# Nanobody swaps against PTS sugar transporter subunit IIB

Target, from an Elusimicrobiota bacterium: MIIFRVDDRLIHGQVVENWLAAFSINHIVVSSRAVVSDDMRKNIMKFSVPDGVLLDFIDPPDLSKFIFDNKKNYLVLFESLEDVFLSVESGVRIERLNLGGIHYAKGRNFSMGRVVFLSEAERNILKKLIDAGIDVYMQSIPQEASVKLRCDI

Starting nanobody (numbered sequentially, like the target): QVQLVESGGGSVQAGGSLRLSCAASGSISSIKFMGWFRQAPGKEREGVAALRTADGSAYYADSVKGRFTVSLDNAKNTVYLQMNSLKPEDTALYYCAALVVPRFAGPLAGYFDYWGQGTQVTVSA

Predicted complex (target, then binder):
Amino acid sequence: MIIFRVDDRLIHGQVVENWLAAFSINHIVVSSRAVVSDDMRKNIMKFSVPDGVLLDFIDPPDLSKFIFDNKKNYLVLFESLEDVFLSVESGVRIERLNLGGIHYAKGRNFSMGRVVFLSEAERNILKKLIDAGIDVYMQSIPQEASVKLRCDI
Amino acid sequence: QVQLVESGGGSVQAGGSLRLSCAASGSISSIKFMGWFRQAPGKEREGVAALRTADGSAYYADSVKGRFTVSLDNAKNTVYLQMNSLKPEDTALYYCAALVVPRFAGPLAGYFDYWGQGTQVTVSA
Repeated sequence: MIIFRVDDRLIHGQVVENWLAAFSINHIVVSSRAVVSDDMRKNIMKFSVPDGVLLDFIDPPDLSKFIFDNKKNYLVLFESLEDVFLSVESGVRIERLNLGGIHYAKGRNFSMGRVVFLSEAERNILKKLIDAGIDVYMQSIPQEASVKLRCDI
Repeated sequence: QVQLVESGGGSVQAGGSLRLSCAASGSISSIKFMGWFRQAPGKEREGVAALRTADGSAYYADSVKGRFTVSLDNAKNTVYLQMNSLKPEDTALYYCAALVVPRFAGPLAGYFDYWGQGTQVTVSA
């Protein structure tokens, strides 16, 4: 099983305590261009996951080359919609995409509820992903009701 | 609740050395990482070094590797940053930070829950 999630905070308490347990995740793949080149951030993340959970860091263009084991439960974490788009363009097939959080920052002027803020560029990427048939849904933790996004965003 | 107090900042000529100290107090048994960050005028705050308290493993930004060393004195609950071969580009306000629980992670600084007030380091050409 593979869960694809966008969360600009990547590995944090909600991921560790809610998502890993709910789906018996035993392997996290962080796919972020910014993280792949940041040794301090990678090492802090490595020690933030529970014992028995594997952690890999993969540049988004290379994610299509990652071999998923059918016997494992994966959480694939993207830092941004741009990272998702790069992975999809490079050949990653994504059927469903969880928008877990895209928090406010300068230039993210489009609000979609309380935990997703988009720039114009990010909104355009999101439209392309939905138009490509990806089932995009907002859900911060598995215990919350999901909100499916439609092409009229 | 953790309190962090930096000291040891100052002015030095290029090629010189400084040693920063960060004394931790309060609920310090739960600290998993100690880190040093810096912010130059007009720039974003950046990570410099981090140390895992459980085993002393140290991690560095590329720009300081081989010049800076982070260390921990467990008896004094004090983390040090030894800065050698200082360059004018090292001029910044230096912050000590502590990671207990990465509640609002994201960029590296977002992993750290507690922050000192900062100590100025100025390196003249």

All structures and outcomes here come from prediction, and no affinity was measured.

## L108T, Y111D

In the nanobody's CDR3, L108 rested against target M40, R41 and I44, and Y111 against target I44 and M45. The mutant came out far behind the starting design in the prediction. It could not be placed reliably, probably because smaller, polar side chains suited this greasy helical patch poorly.

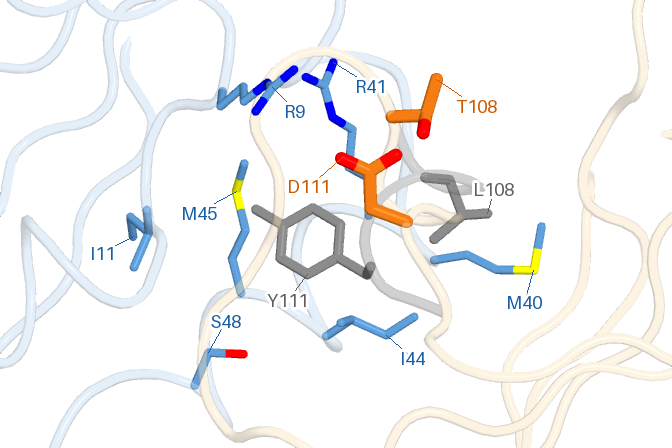
L108T and Y111D overlaid on the earlier pose near target M40, R41, I44 and M45, with old side chains gray, new ones orange and the target blue. These views use one predicted model apiece and draw its polar contacts as dashes; the description keeps to bonds found in a majority of the models.

## P102F, Y111W

CDR3's P102 only grazed target S48, while Y111 covered target I44 and M45. This pair was predicted to be very helpful and became the working design. F102 lay against target F47 and S48, W111 added target R41, and the nanobody's F104 gained target M45, though its Y59 lost target M40. The larger rings plausibly covered more hydrophobic surface, but neither was tested alone.

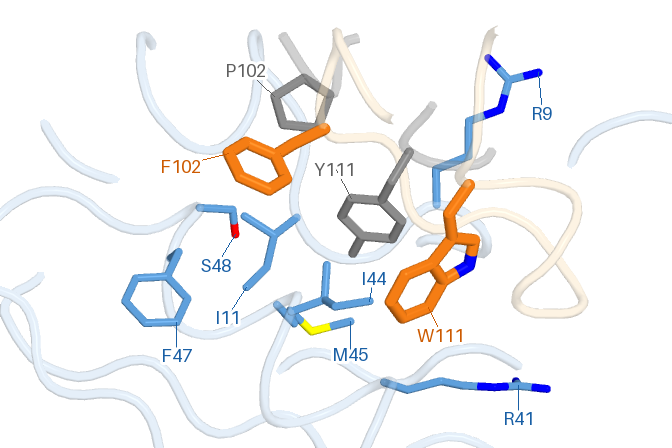
P102F and Y111W beside target R41, I44, M45, F47 and S48.

## F104M, L108E

CDR3's F104 sat against target I11, M45 and S48, and L108 against target M40 and R41. The prediction put the mutant far behind, with no dependable pose. Losing the ring or placing a charge beside target M40 could each have been responsible.

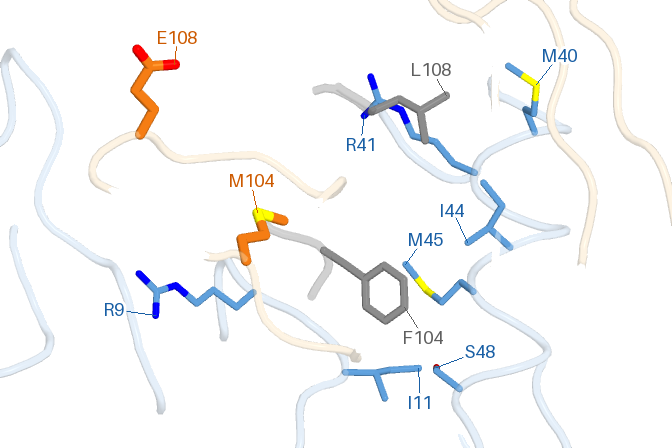
F104M and L108E overlaid on the earlier pose near target I11, M40, R41 and M45.

## F102V, F104G

F102 contacted target F47 and S48, and F104 target I11, M45 and S48. Shrinking both was predicted to be very harmful. No convincing complex emerged, presumably because so much nonpolar contact was removed.

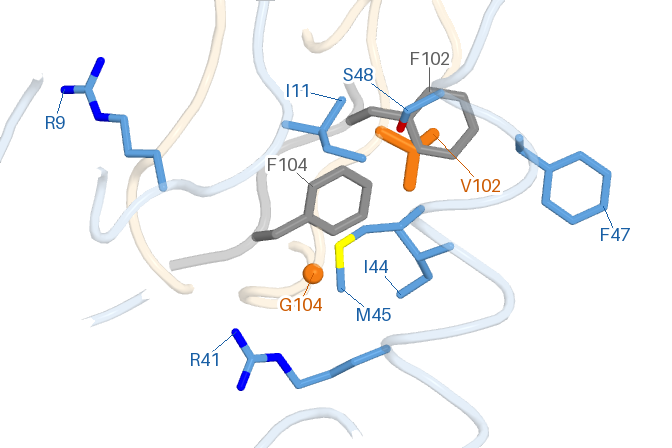
F102V and F104G near target I11, M45, F47 and S48.

## F33Y, A50E, Y59R, L99S

CDR1's F33 leaned on target I44 and F47. In CDR2, A50 brushed target M40 and I44, and Y59 met target N43, while CDR3's L99 skimmed target I44. The mutant fell far behind in the prediction, and its placement was uncertain. Added polarity around target I44 was a likely cause, though no swap could be singled out.

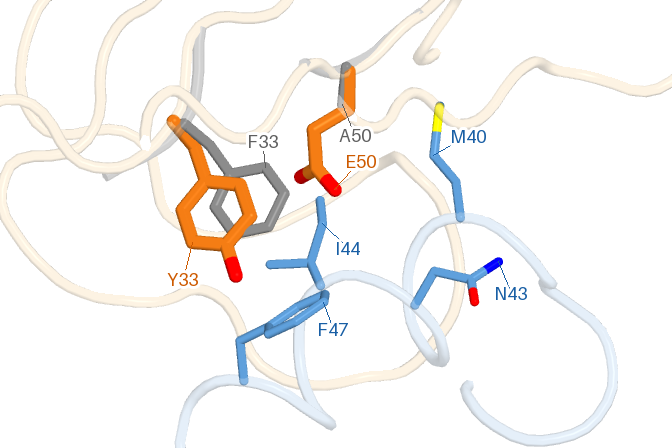
F33Y and A50E overlaid on the earlier pose near target M40, N43, I44 and F47.

## R52Y, R103S

CDR2's R52 lay against target F47, and CDR3's R103 had no lasting contact. The mutant came out ahead in the prediction and became the working design. Y52 kept target F47, and S103 lightly touched target R9, I11 and H12. The nanobody's A50 settled against target I44, while F104 gained target L10 and a backbone-to-backbone hydrogen bond with target R9. Tyrosine may have suited the aromatic neighbor, or removing arginine may have let CDR3 approach target R9.

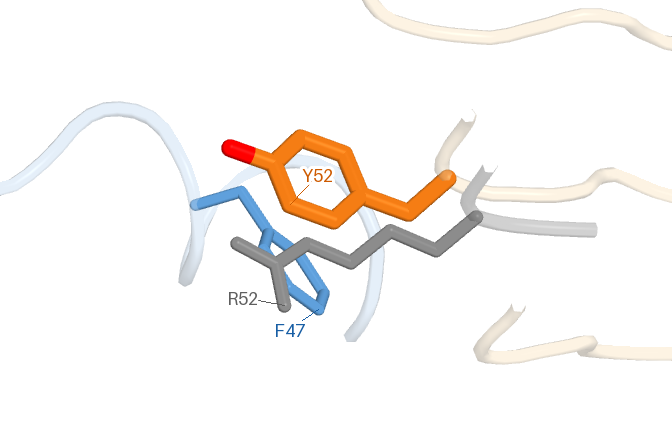
R52Y beside target F47.

## A105G, P107G

In CDR3, A105 rested on target R9 and P107 grazed target R41. These swaps were predicted to be very harmful. G105 only brushed target D8, R9, R41 and E79, and G107 had no stable contact. Despite gains elsewhere, the nanobody's L108 lost target M40 and R41, and W111 lost target M45. The glycines may have loosened the loop.

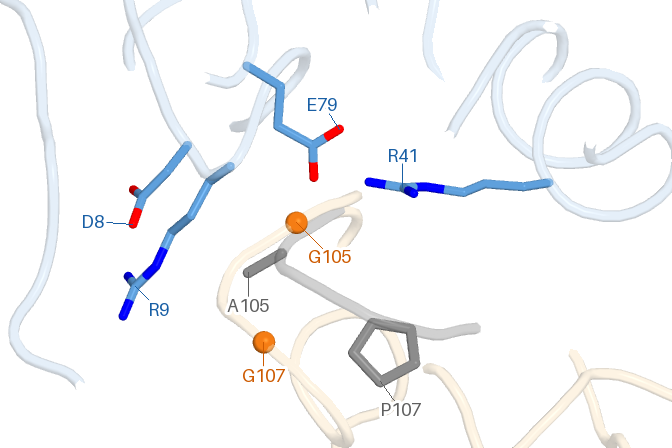
A105G and P107G near target D8, R9, R41 and E79.

## F104Y, L108F

F104 bonded to target R9's backbone and nestled among target L10, I11, M45 and S48, while L108 met target M40 and R41. In the prediction, the mutant finished far behind. Y104 gained target H12 and a hydrogen bond to target S48, but lost the backbone bond, L10 and M45. F108 added target I44. The hydroxyl may have displaced the ring at 104, although the bulkier F108 could also have contributed.

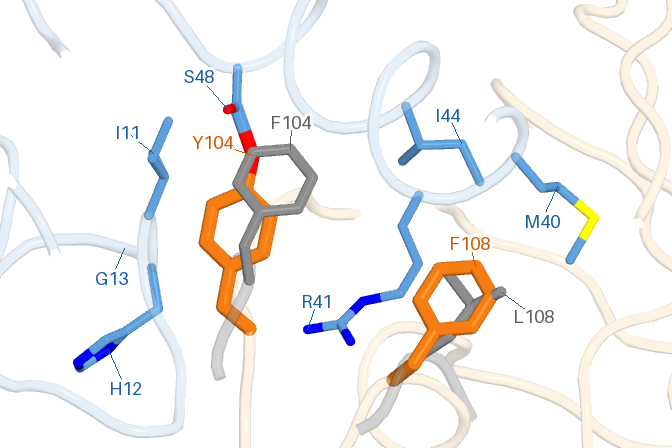
F104Y and L108F near target I11, H12, M40, I44 and S48, with the old binder overlaid on the new pose.

## Y59V, F104W

CDR2's Y59 touched target N43 and F47, and F104 lay between the target's R9–I11 loop and its helix. The pair was predicted to be very harmful. V59 contacted target M40 and N43. W104 hydrogen-bonded to target I11's backbone but lost target R9 and L10, and the nanobody's A105 also left target R9. Tryptophan was perhaps too large to sit as phenylalanine had.

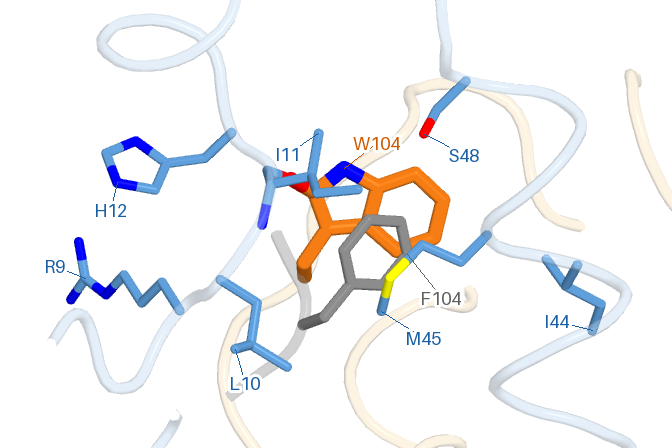
F104W among target R9, L10, I11, H12 and M45.

## F33W, L108W

F33 contacted target I44 and F47, and L108 target M40 and R41. Enlarging both left the mutant far behind in the prediction, without a reliable binding pose. Either tryptophan may have crowded the target helix.

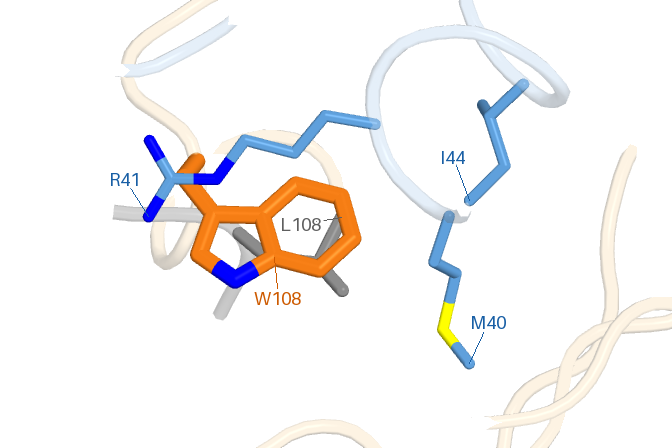
L108W overlaid on the earlier pose near target M40, R41 and I44.

## A54G, P107G

CDR2's A54 had no consistent contact, and P107 brushed target R41. The swaps were predicted to be harmful. Contacts at both positions were unchanged, while the nanobody's A50 lost target I44 and its D62 moved away from the like-charged target D39. These shifts did not clearly explain the result.

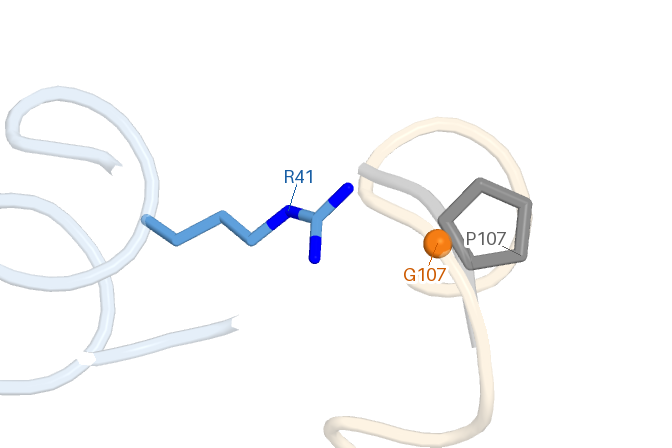
P107G near target R41.

## F102L, S103Y

F102 lay against target F47 and S48, and S103 skimmed target R9, I11 and H12. This mutant came out far behind in the prediction. L102 only grazed target F47, Y103 found no steady partner, and F104 lost target L10 and its bond to target R9. A missing ring at 102 or renewed bulk at 103 may have unseated the loop.

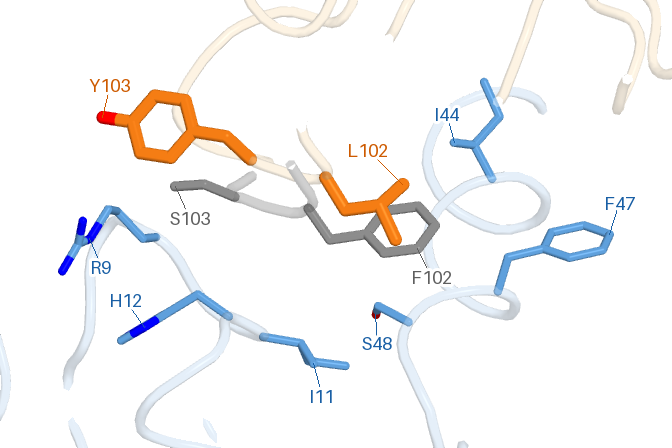
F102L and S103Y near target R9, I11, H12, F47 and S48.

## Y52I, A105D

Y52 rested on target F47, and A105 on target R9. The changes were predicted to be very harmful, leaving no trustworthy pose. Aspartate might have paired with target R9, but it could also have been repelled by target D8, and the ring at 52 was lost too.

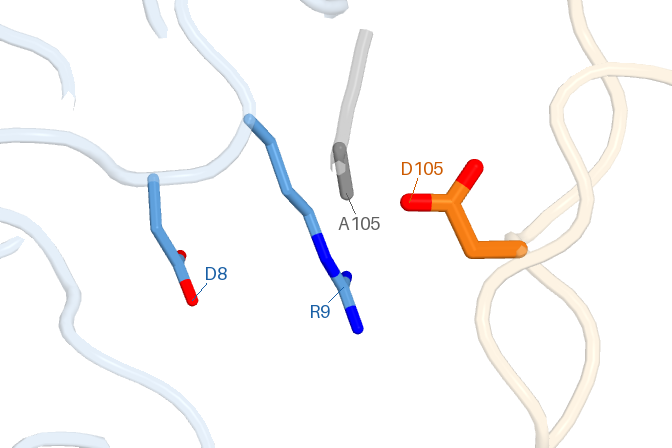
A105D overlaid on the earlier pose near target D8 and R9.

## A54G, Y59I, P107G, G110D

A54 and CDR3's G110 had no lasting contacts, Y59 touched target N43 and F47, and P107 grazed target R41. The mutant came out ahead in the prediction and became the working design. I59 fitted against target M40, N43 and I44, and the nanobody's S57 took up target F47. G54 and D110 had no steady partners, and G107 still brushed target R41. Since the glycine pair alone had been harmful, the gain probably came from Y59I, G110D or both, with isoleucine's nonpolar contacts the more visible explanation.

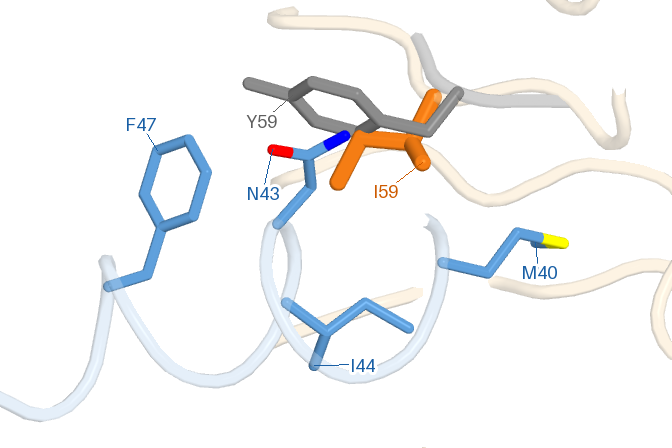
Y59I beside target M40, N43, I44 and F47.

## S57T, F104Q

CDR2's S57 met target F47, while F104 bonded to target R9 and contacted target L10, I11, M45 and S48. The prediction placed this mutant far behind. T57 kept its contact. Q104 retained the backbone bond and added hydrogen bonds to target S48 and target I11's backbone. These may not have repaid the cost of putting an amide in a largely nonpolar site.

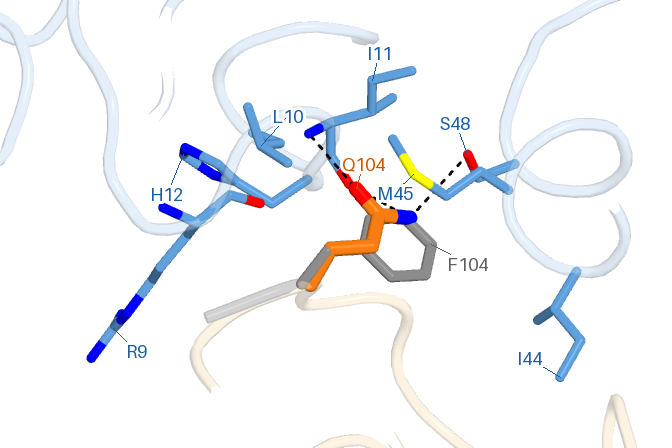
F104Q among target R9, L10, I11, M45 and S48.

## A105T, G107Y

A105 lay on target R9, and G107 skimmed target R41. The pair was predicted to be very harmful. T105 traded target R9 for a hydrogen bond to target D8's backbone, and Y107 still only brushed target R41. The added bulk may have distorted the loop.

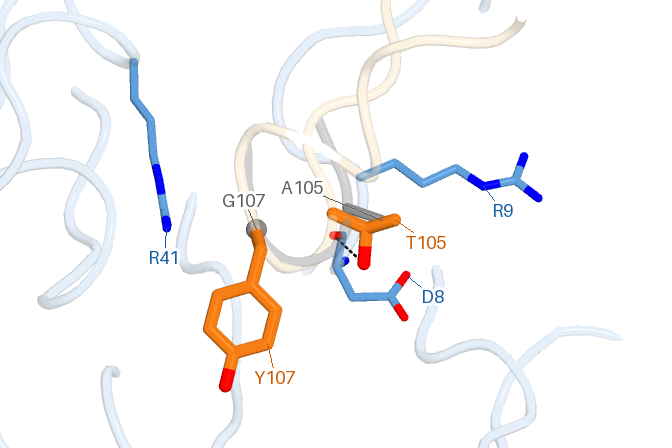
A105T and G107Y near target D8, R9 and R41.

## The resulting design

The best design carried R52Y, A54G, Y59I, P102F, R103S, P107G, G110D and Y111W. It came out far ahead of the start in the prediction, with a confidently modelled interface.

Its sequence: QVQLVESGGGSVQAGGSLRLSCAASGSISSIKFMGWFRQAPGKEREGVAALYTGDGSAIYADSVKGRFTVSLDNAKNTVYLQMNSLKPEDTALYYCAALVVFSFAGGLADWFDYWGQGTQVTVSA

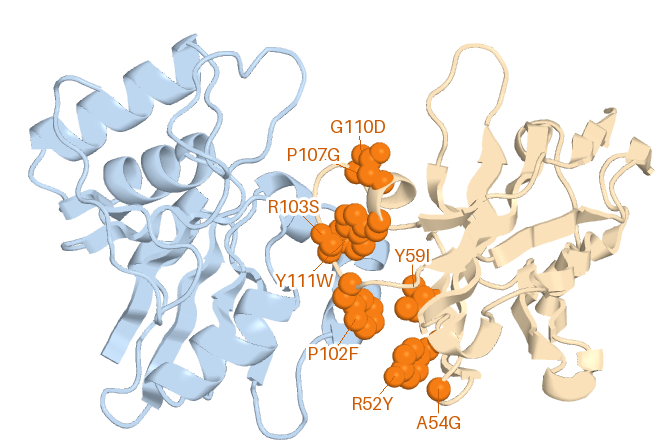
The final complex, with the target pale blue, the nanobody pale orange and side chains that differ from the start as orange spheres.

## What the target wanted

The predictions favored hydrophobic cover for the target helix at M40, I44, M45 and F47. The nanobody supplied aromatics at 33, 52, 102, 111 and 112, and medium aliphatic side chains at 59 and 108. Its F104 bridged that helix and the target's R9–I11 loop, flanked by the small S103 and A105.

Every mutant that replaced F104, A105 or L108 fell far behind, though always with other swaps present. The predictions argued against new charges on the nonpolar patch, shrinking F102, enlarging F33 or L108, and trading F104's fit for extra hydrogen bonds.